User: This site mixes greasy and charged side chains across helices, strands and loops, so a binder has to cover the former without stranding the latter. The target is the transcriptional regulator MraZ from Mycoplasmopsis pulmonis.

Target sequence: MALYGNFERSLDPKNRLSLPAKFKTELGSNFYLSVLLDGVVEIRNSEEFENEAHKFKTMNVLDKNARDFARLFFQRTVEVEADKQGRFVLPKHILEKASIQKDVVLVGMGDKVELWSKAKYDSFQDSIDDEKIENIAFKLKESGVEF

Starting 84-residue minibinder: SDAEIYLKKRALKTLVTRLVNAVFFRLQKKGEEVDDEAIDFLVKLAVKLHREILPDSPATDEEIEKMMRKFIKEQVEFLKKASQ

In silico complex, binder last:
């Protein structure tokens, strides 16, 4: 599974999103949305969802952290179906937990797609300061430090 | 516990992938490619994140750096191919 790319989209009036063509084939018509504590939605096809579900089902049930995370993961996961045009409805509880109003960014992560509110994604992008990146690299080159 | 370690590694992979994507697409907007300098920066951040998330890991910084550099280069190559 190779989900890569960065795509901006907007919800339509029925709270539907169109999948980018690159993601449509890989995700299929039925896929799973999860929203955990960071408010970023994770989108997985059925095969990748089953791989994750299997991992949690085979963890040691006496481990409280494993049980708590599995409960949260399954409680916060919903299956959705895309229509013929590759649009799917974002359920209200997903929109609320992810703070999504209209504008979103879909980001391929390899084995999943992340769905962000655009505001949250832009804030994350801004925290990666271009000047900081260049300044850090410049200072390290001056000191003779190699990576 | 094994479950805690798995969850921390899962979180680490997600965070590093987010950083690689963010840097890649920012540079792409400027018409620039990810060069060795950007990769070195990403590797340094990833090693720091590894130590913050998995402070008790028995791996050396050199082992972590090698692992992170391989992963980051693979992600950049996938992004390049996906971008045409």
């Amino acid at each position: 599974m190779a989900l890569y790319g960065n795509f901006e989209r907007s919800l339509d009036p029925k709270n539907r999103l169109s999948l980018p063509a690159k993601f449509k084939t890989e995700l299929g018509s039925n896929f799973y949305l999860s929203v955990l504590l960071d408010g970023v939605v994770e989108i997985r096809n059925s095969e990748e969802f089953e791989n994750e579900a299997h991992k949690f089902k085979t963890m040691n049930v006496l481990d409280k952290n494993a049980r708590d995370f599995a409960r949260l993961f399954f409680q916060r996961t919903v299956e959705v179906e895309a229509d013929k045009q590759g649009r799917f409805v974002l359920p209200k509880h997903i929109l609320e937990k992810a703070s999504i109003q209209k504008d979103v960014v879909l980001v391929g992560m390899g084995d999943k797609v992340e769905l962000w509110s655009k505001a949250k994604y832009d804030s994350f992008q801004d925290s990666i300061d271009d000047e900081k990146i260049e300044n850090i690299a410049f200072k390290l080159k001056e000191s003779g430090v190699e990576f | 516990s094994d479950a805690e370690i798995y969850l921390k590694k899962r979180a680490l992979k997600t965070l590093v992938t987010r950083l690689v994507n963010a840097v890649f697409f920012r540079l792409q907007k400027k018409g620039e490619e990810v060069d060795d300098e950007a990769i070195d920066f990403l590797v340094k951040l990833a090693v720091k994140l590894h130590r913050e998330i998995l402070p008790d890991s028995p791996a050396t910084d050199e082992e972590i750096e090698k692992m992170m550099r391989k992963f980051i280069k693979e992600q950049v190559e996938f992004l390049k191919k996906a971008s045409q």

Model: Every structure and binding verdict here is computed, not measured. The binder meets the site mainly through its first helix, with help from its third. Each mutant is built on the running best and compared with it.

User: Characterise the effect of R18H on binding.

Model: Predicted binding suffers badly. The binder's R18, in the first helix, forms salt bridges with target D38 and E114 and lies against M109, W116 and F124. Histidine is shorter and mostly uncharged, so it probably cannot fill that role. This mutant yields no reliable bound arrangement to inspect.

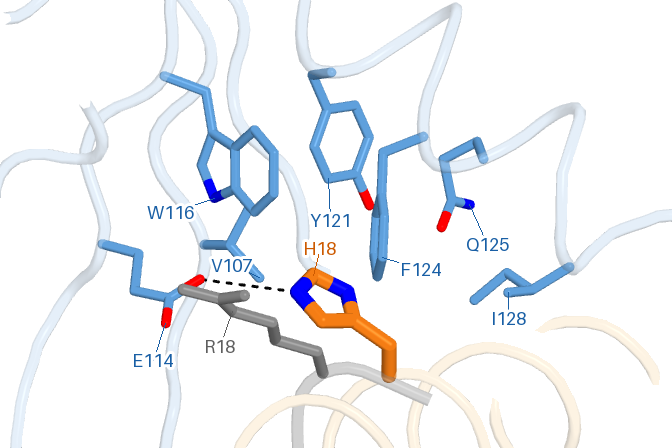
R18H near target E114, W116 and F124, with the old side chain gray, the new one orange and target residues blue. These views use one predicted model apiece and draw its polar contacts as dashes; the description keeps to bonds found in a majority of the models.

User: Any benefit from R18V?

Model: None, it is a large predicted liability, again with an uncertain placement on the target. Valine is greasy but has neither arginine's reach nor its charge.

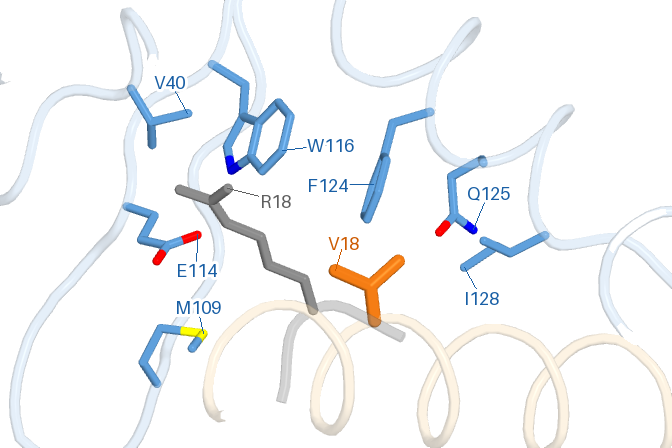
R18V near target M109, E114, W116 and F124.

User: Where does Q75Y stand against the running best?

Model: Ahead in the prediction, so it is carried forward. Glutamine in the third helix only grazes target Y4, whereas tyrosine rests against target M109, and an aromatic ring is a plausible cover for methionine. The binder also shifts, bringing its F25 and Q28 to target Y4 and its A3 to target N65, so the gain may extend beyond the ring itself.

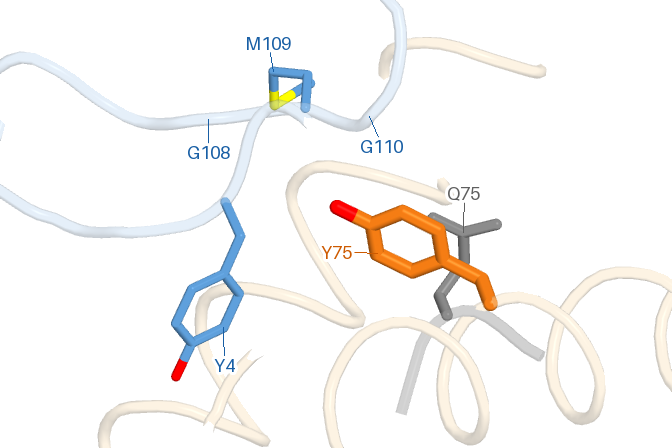
Q75Y near target Y4, G108, M109 and G110.

User: What do R26L and F41D do together?

Model: Predicted binding is essentially unaltered. Leucine at 26, in the first helix, touches target D129 as arginine does. Aspartate at 41, in the second, meets target I133 where phenylalanine had no lasting contact. Binder L15, L19 and V23 gain nonpolar contacts and Q28 loses its hydrogen bond, with no net benefit.

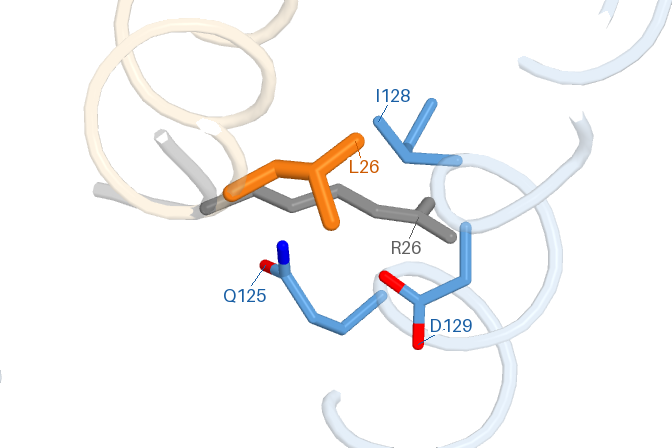
R26L near target Q125, I128 and D129.

User: Does R26K help?

Model: No predicted benefit, no harm. Lysine keeps the contact with target D129 and adds a salt bridge to it, while binder K48 reaches target I133 and A3 leaves target N65. The new ion pair may earn little because water competes for both charges.

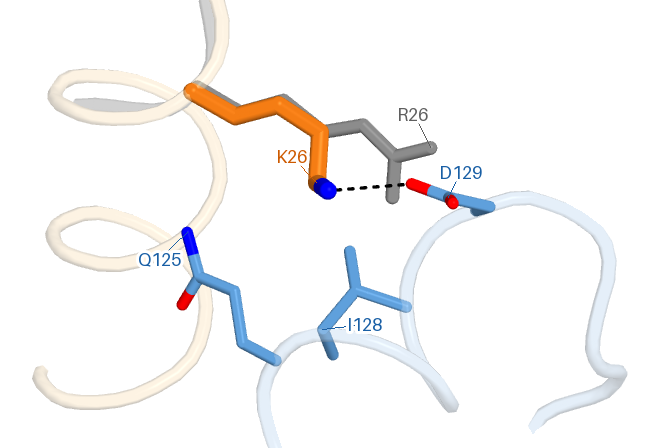
R26K near target Q125, I128 and D129.

User: How does the binder's E52I compare?

Model: Level with the running best, as modelled. This second-helix glutamate has no persistent partner, and isoleucine only brushes target A137. Binder K8 and I53 pick up target F147, while S1 loses its hydrogen bond to target D63. The position seems peripheral.

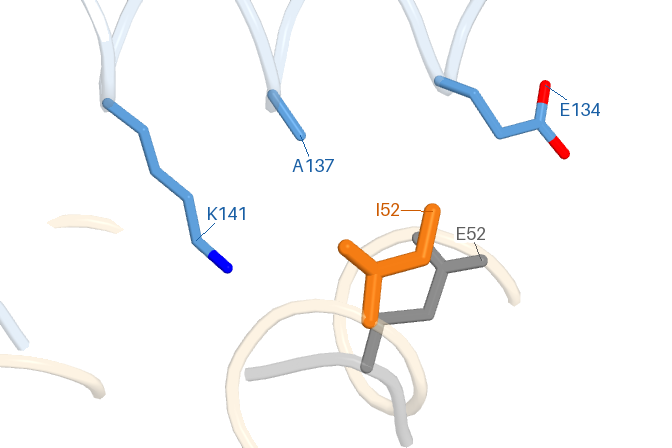
Binder E52I near target E134, A137 and K141.

User: Characterise N21D.

Model: Strongly unfavourable in the prediction. The first-helix asparagine hydrogen-bonds to the backbone of target G108, while aspartate only skims V107, G108 and M109. It has nearly the same shape, but is charged and cannot donate a hydrogen bond, which may be what that backbone needs. Binder F25 and Q28 also lose target Y4, and Y75 loses M109.

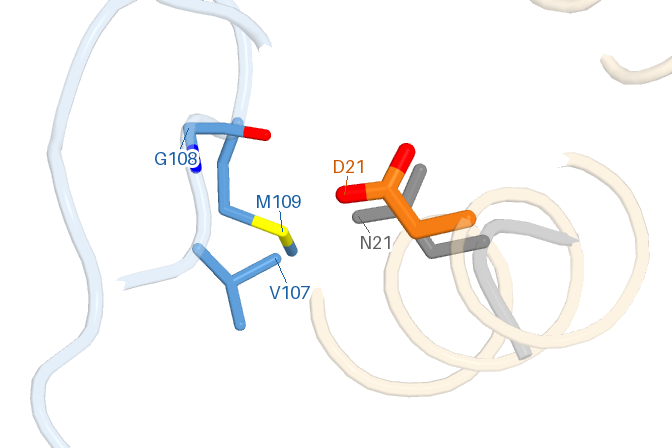
N21D near target V107, G108 and M109.

User: Any gain from R10M with T17L?

Model: None, predicted binding is plainly worse. Both sit in the first helix. R10 pairs with target E42 and E52, despite the like charge of target R44 nearby, whereas methionine only grazes target K55. Leucine at 17 keeps threonine's contact with target M109. The binder shifts, and its K13 and T14 lose their links to target D111 and K112. Losing R10's salt bridges is a likely cause, but neither swap is tested alone.

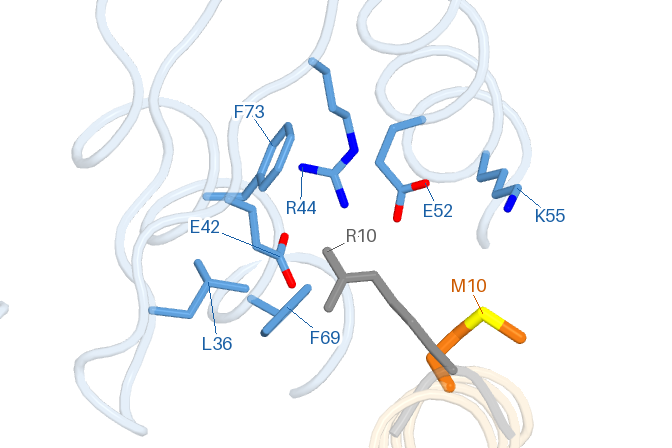
R10M near target E42, R44, E52 and K55.

User: Where does Y6M with F41K stand?

Model: It is predicted to be level. Y6, early in the first helix, hydrogen-bonds to target E52 and lies along K55, F56 and M59. Methionine retains only M59, and position 41 has no stable contact before or after. Binder K13's salt bridge goes too, so these lost contacts seem individually dispensable, unless something offsets them.

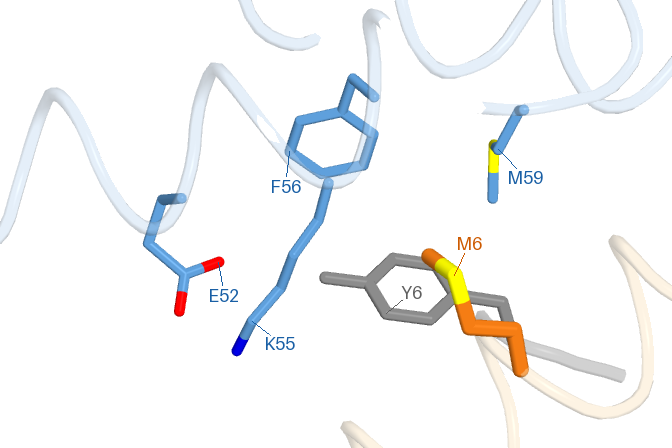
Y6M near target E52, K55, F56 and M59.

User: What effect does Y6W have?

Model: Computed binding stays about the same. Tryptophan covers target K55, F56 and M59 as tyrosine does, without the hydrogen bond to target E52. That fits a position tolerant of different large, mostly nonpolar side chains.

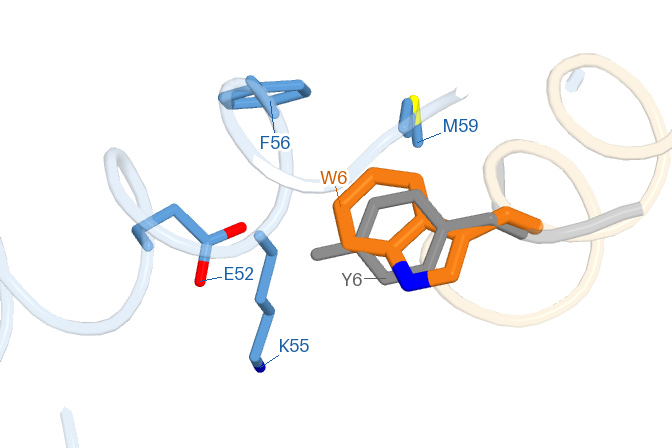
Y6W near target E52, K55, F56 and M59.

User: Is anything gained by N21M?

Model: No, predicted binding falls sharply. Methionine settles against target V107 and M109 but gives up the hydrogen bond to the G108 backbone. Binder K13 and T14 lose their polar links and R18 leaves target M109, and new hydrogen bonds from binder D2 and Y75 do not make up for it. Taken with N21D, this suggests a need for a compact, neutral hydrogen-bonding group.

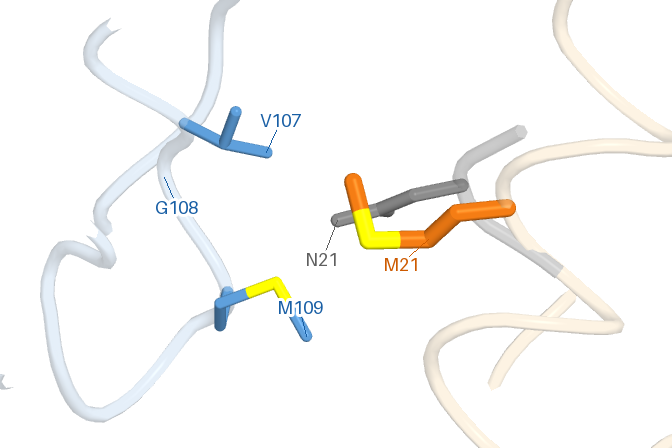
N21M near target V107, G108 and M109.

User: How does a mutant with binder E52D and A82V compare?

Model: It is far behind in the prediction. Neither acid at 52 holds on to the target, and valine at 82, late in the third helix, touches target Y4 as alanine does. Binder F25 and Q28 lose that tyrosine, and A3 loses target N65. Valine's bulk or either swap's lower helix preference could matter, but the contacts do not explain so large a drop or say which swap causes it.

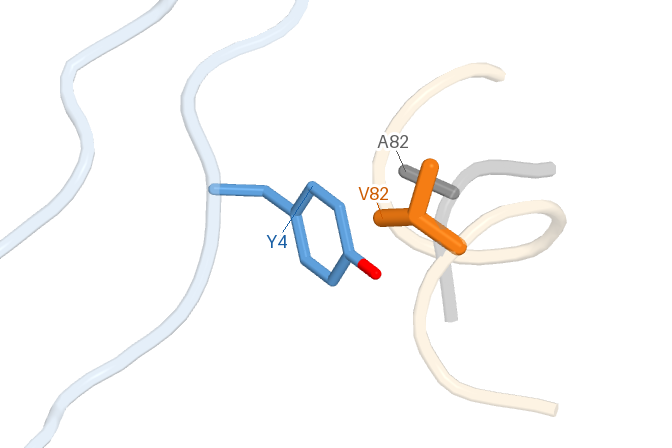
A82V beside target Y4.

User: Characterise L7F with F78N.

Model: Predicted binding improves, and both swaps are carried forward. Leucine at 7, in the first helix, meets target F69, while phenylalanine also reaches F56 and M59, plausibly filling that nonpolar patch better. In the third helix, F78 lies against target A2 and G110, whereas asparagine touches and hydrogen-bonds to target Y4. Binder Y75 gains Y4 and a hydrogen bond to the G108 backbone, as binder F25, Q28 and S83 let go of Y4. The credit cannot be divided between the swaps.

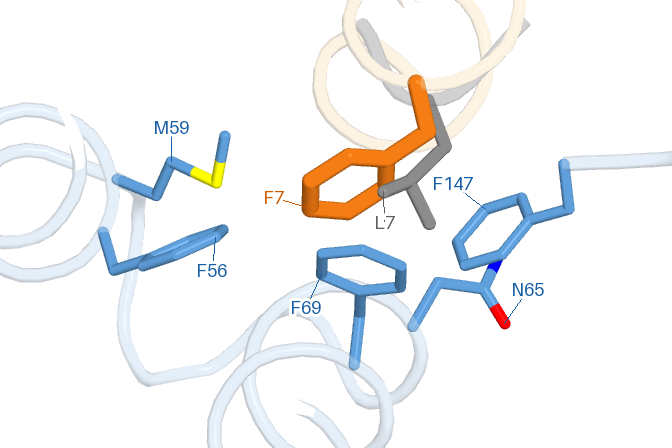
L7F near target F56, M59 and F69.

User: Any benefit from R26K with I53L?

Model: Neither benefit nor harm is predicted. In this running best, R26 has a salt bridge to target D129 and a hydrogen bond to the I128 backbone. Lysine keeps the bridge without the hydrogen bond. Position 53, in the second helix, has no consistent target contact with either side chain.

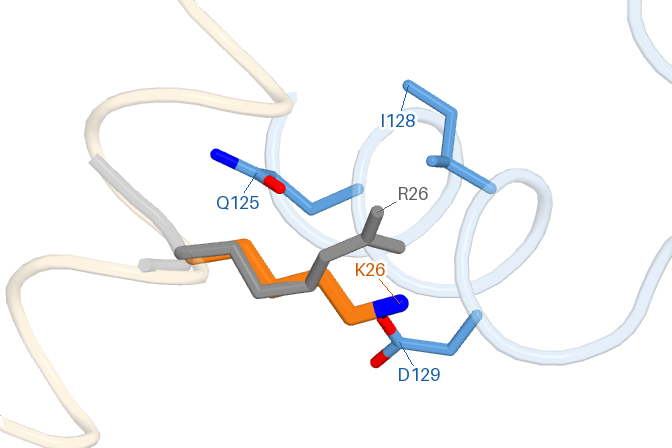
R26K near target Q125, I128 and D129.

User: Where does K44R stand?

Model: Level, by prediction. The swap conserves a positive charge in the binder's second helix, and neither side chain engages the target.

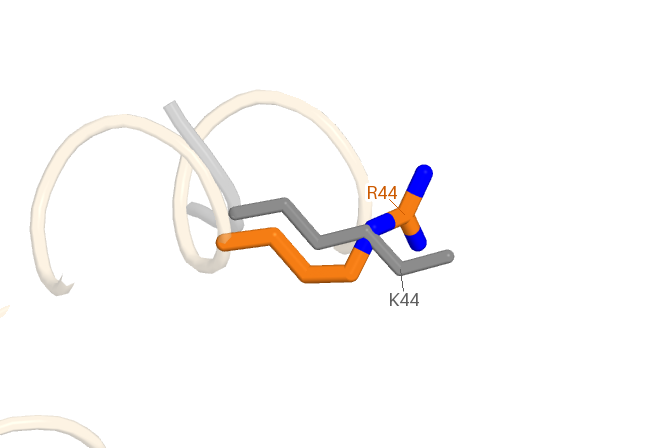
K44R, with no target residue close enough to draw.

User: What does R18L do to binding?

Model: Predicted binding suffers severely. Leucine still touches target W116 and F124 but loses M109 and the salt bridges to D38 and E114. The binder shifts, costing its R10 the bridge to target E52. Alongside the histidine and valine mutants, this suggests that nonpolar contact is not enough here without a long side chain that delivers positive charge.

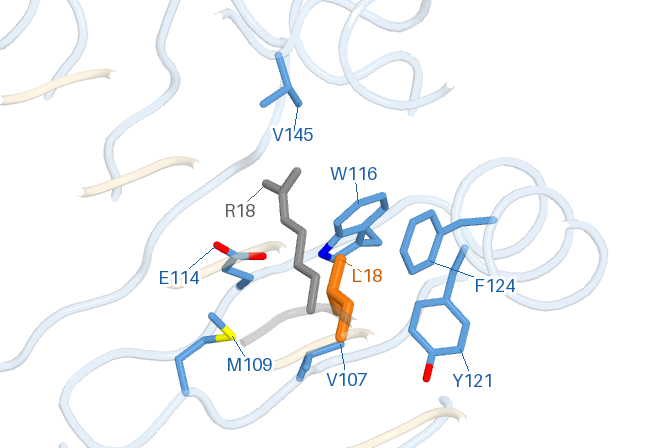
R18L near target M109, E114, W116 and F124.

User: Does L19M bring a benefit?

Model: No benefit and no harm, as computed. The first-helix leucine only brushes target F124 and I128, and methionine holds neither. Binder A22 gains a backbone hydrogen bond to target Q125. Position 19 seems to contribute little directly.

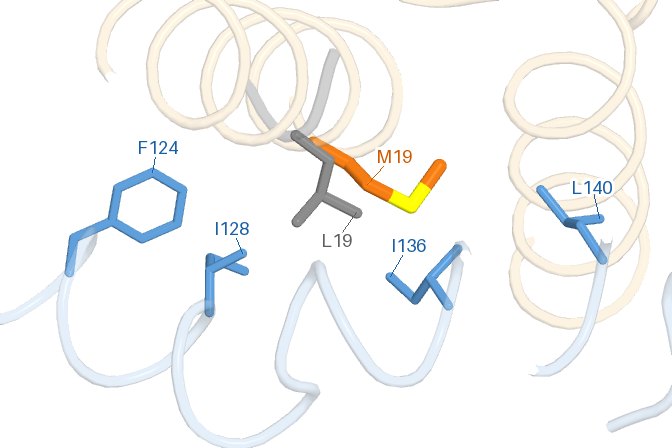
L19M near target F124, I128, I136 and L140.

User: How does I53L alone compare?

Model: It is modelled as level with the running best. One greasy side chain replaces its isomer, and neither keeps contact with the target.

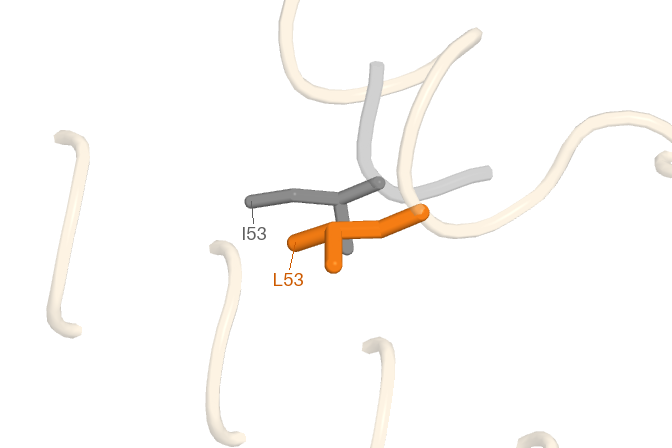
I53L, with no target residue close enough to draw.

User: Characterise D2E.

Model: Neutral in the prediction. Aspartate at the start of the first helix only grazes target D63, and glutamate keeps the charge without finding a partner. Binder F41 loses its contact with target I133, at no evident cost.

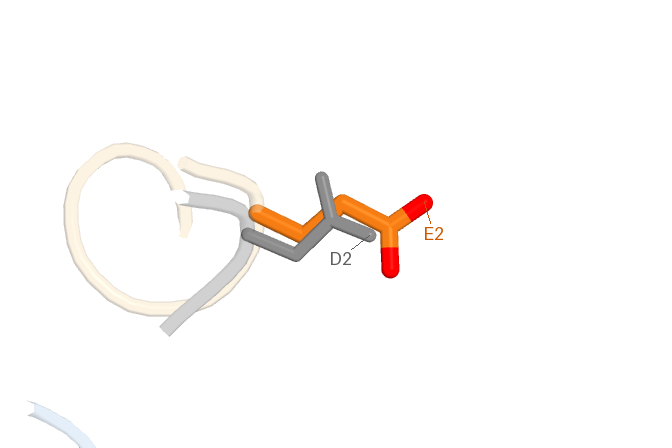
D2E, with no target residue close enough to draw.

User: Which design is best overall?

Model: The one carrying Q75Y, L7F and F78N. Its predicted binding is far better than the starting design's, and its interface is modelled with confidence.

Final sequence: SDAEIYFKKRALKTLVTRLVNAVFFRLQKKGEEVDDEAIDFLVKLAVKLHREILPDSPATDEEIEKMMRKFIKEYVENLKKASQ

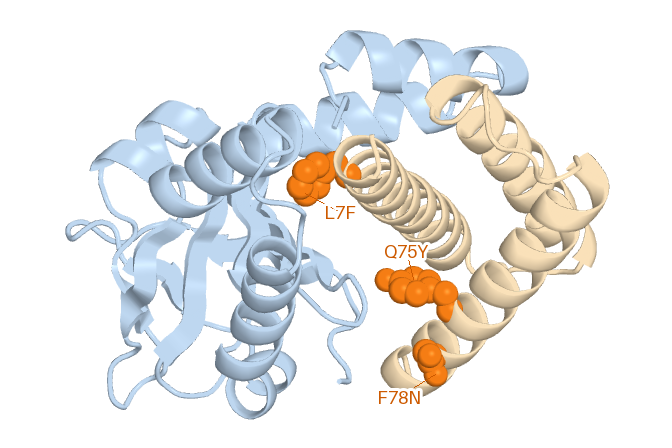
The final complex, with the target pale blue, the binder pale orange and the side chains that differ from the start as orange spheres.

User: So what does this target want from a binder?

Model: The predictions favor a first helix anchored by R18 and N21. Arginine reaches past nonpolar surface to target D38 and E114, and asparagine hydrogen-bonds to the target's G108 backbone. R10, facing target E42 and E52, probably helps as well, though that evidence comes from a paired swap.

Around those anchors, they favor tyrosine at binder 75 against target M109 and Y4. They also favor, as a pair, phenylalanine at 7 in the target's F56, M59 and F69 patch and asparagine at 78 beside target Y4.

Binder positions 6 and 26 tolerate some variety, and the swaps tried at 2, 19, 41, 44 and 53 bring no predicted gain. What to avoid is a shorter, uncharged side chain at 18, an acidic or greasy one at 21, and the pairs R10M with T17L and E52D with A82V. Extra nonpolar contact appears most useful when the polar anchors stay in place.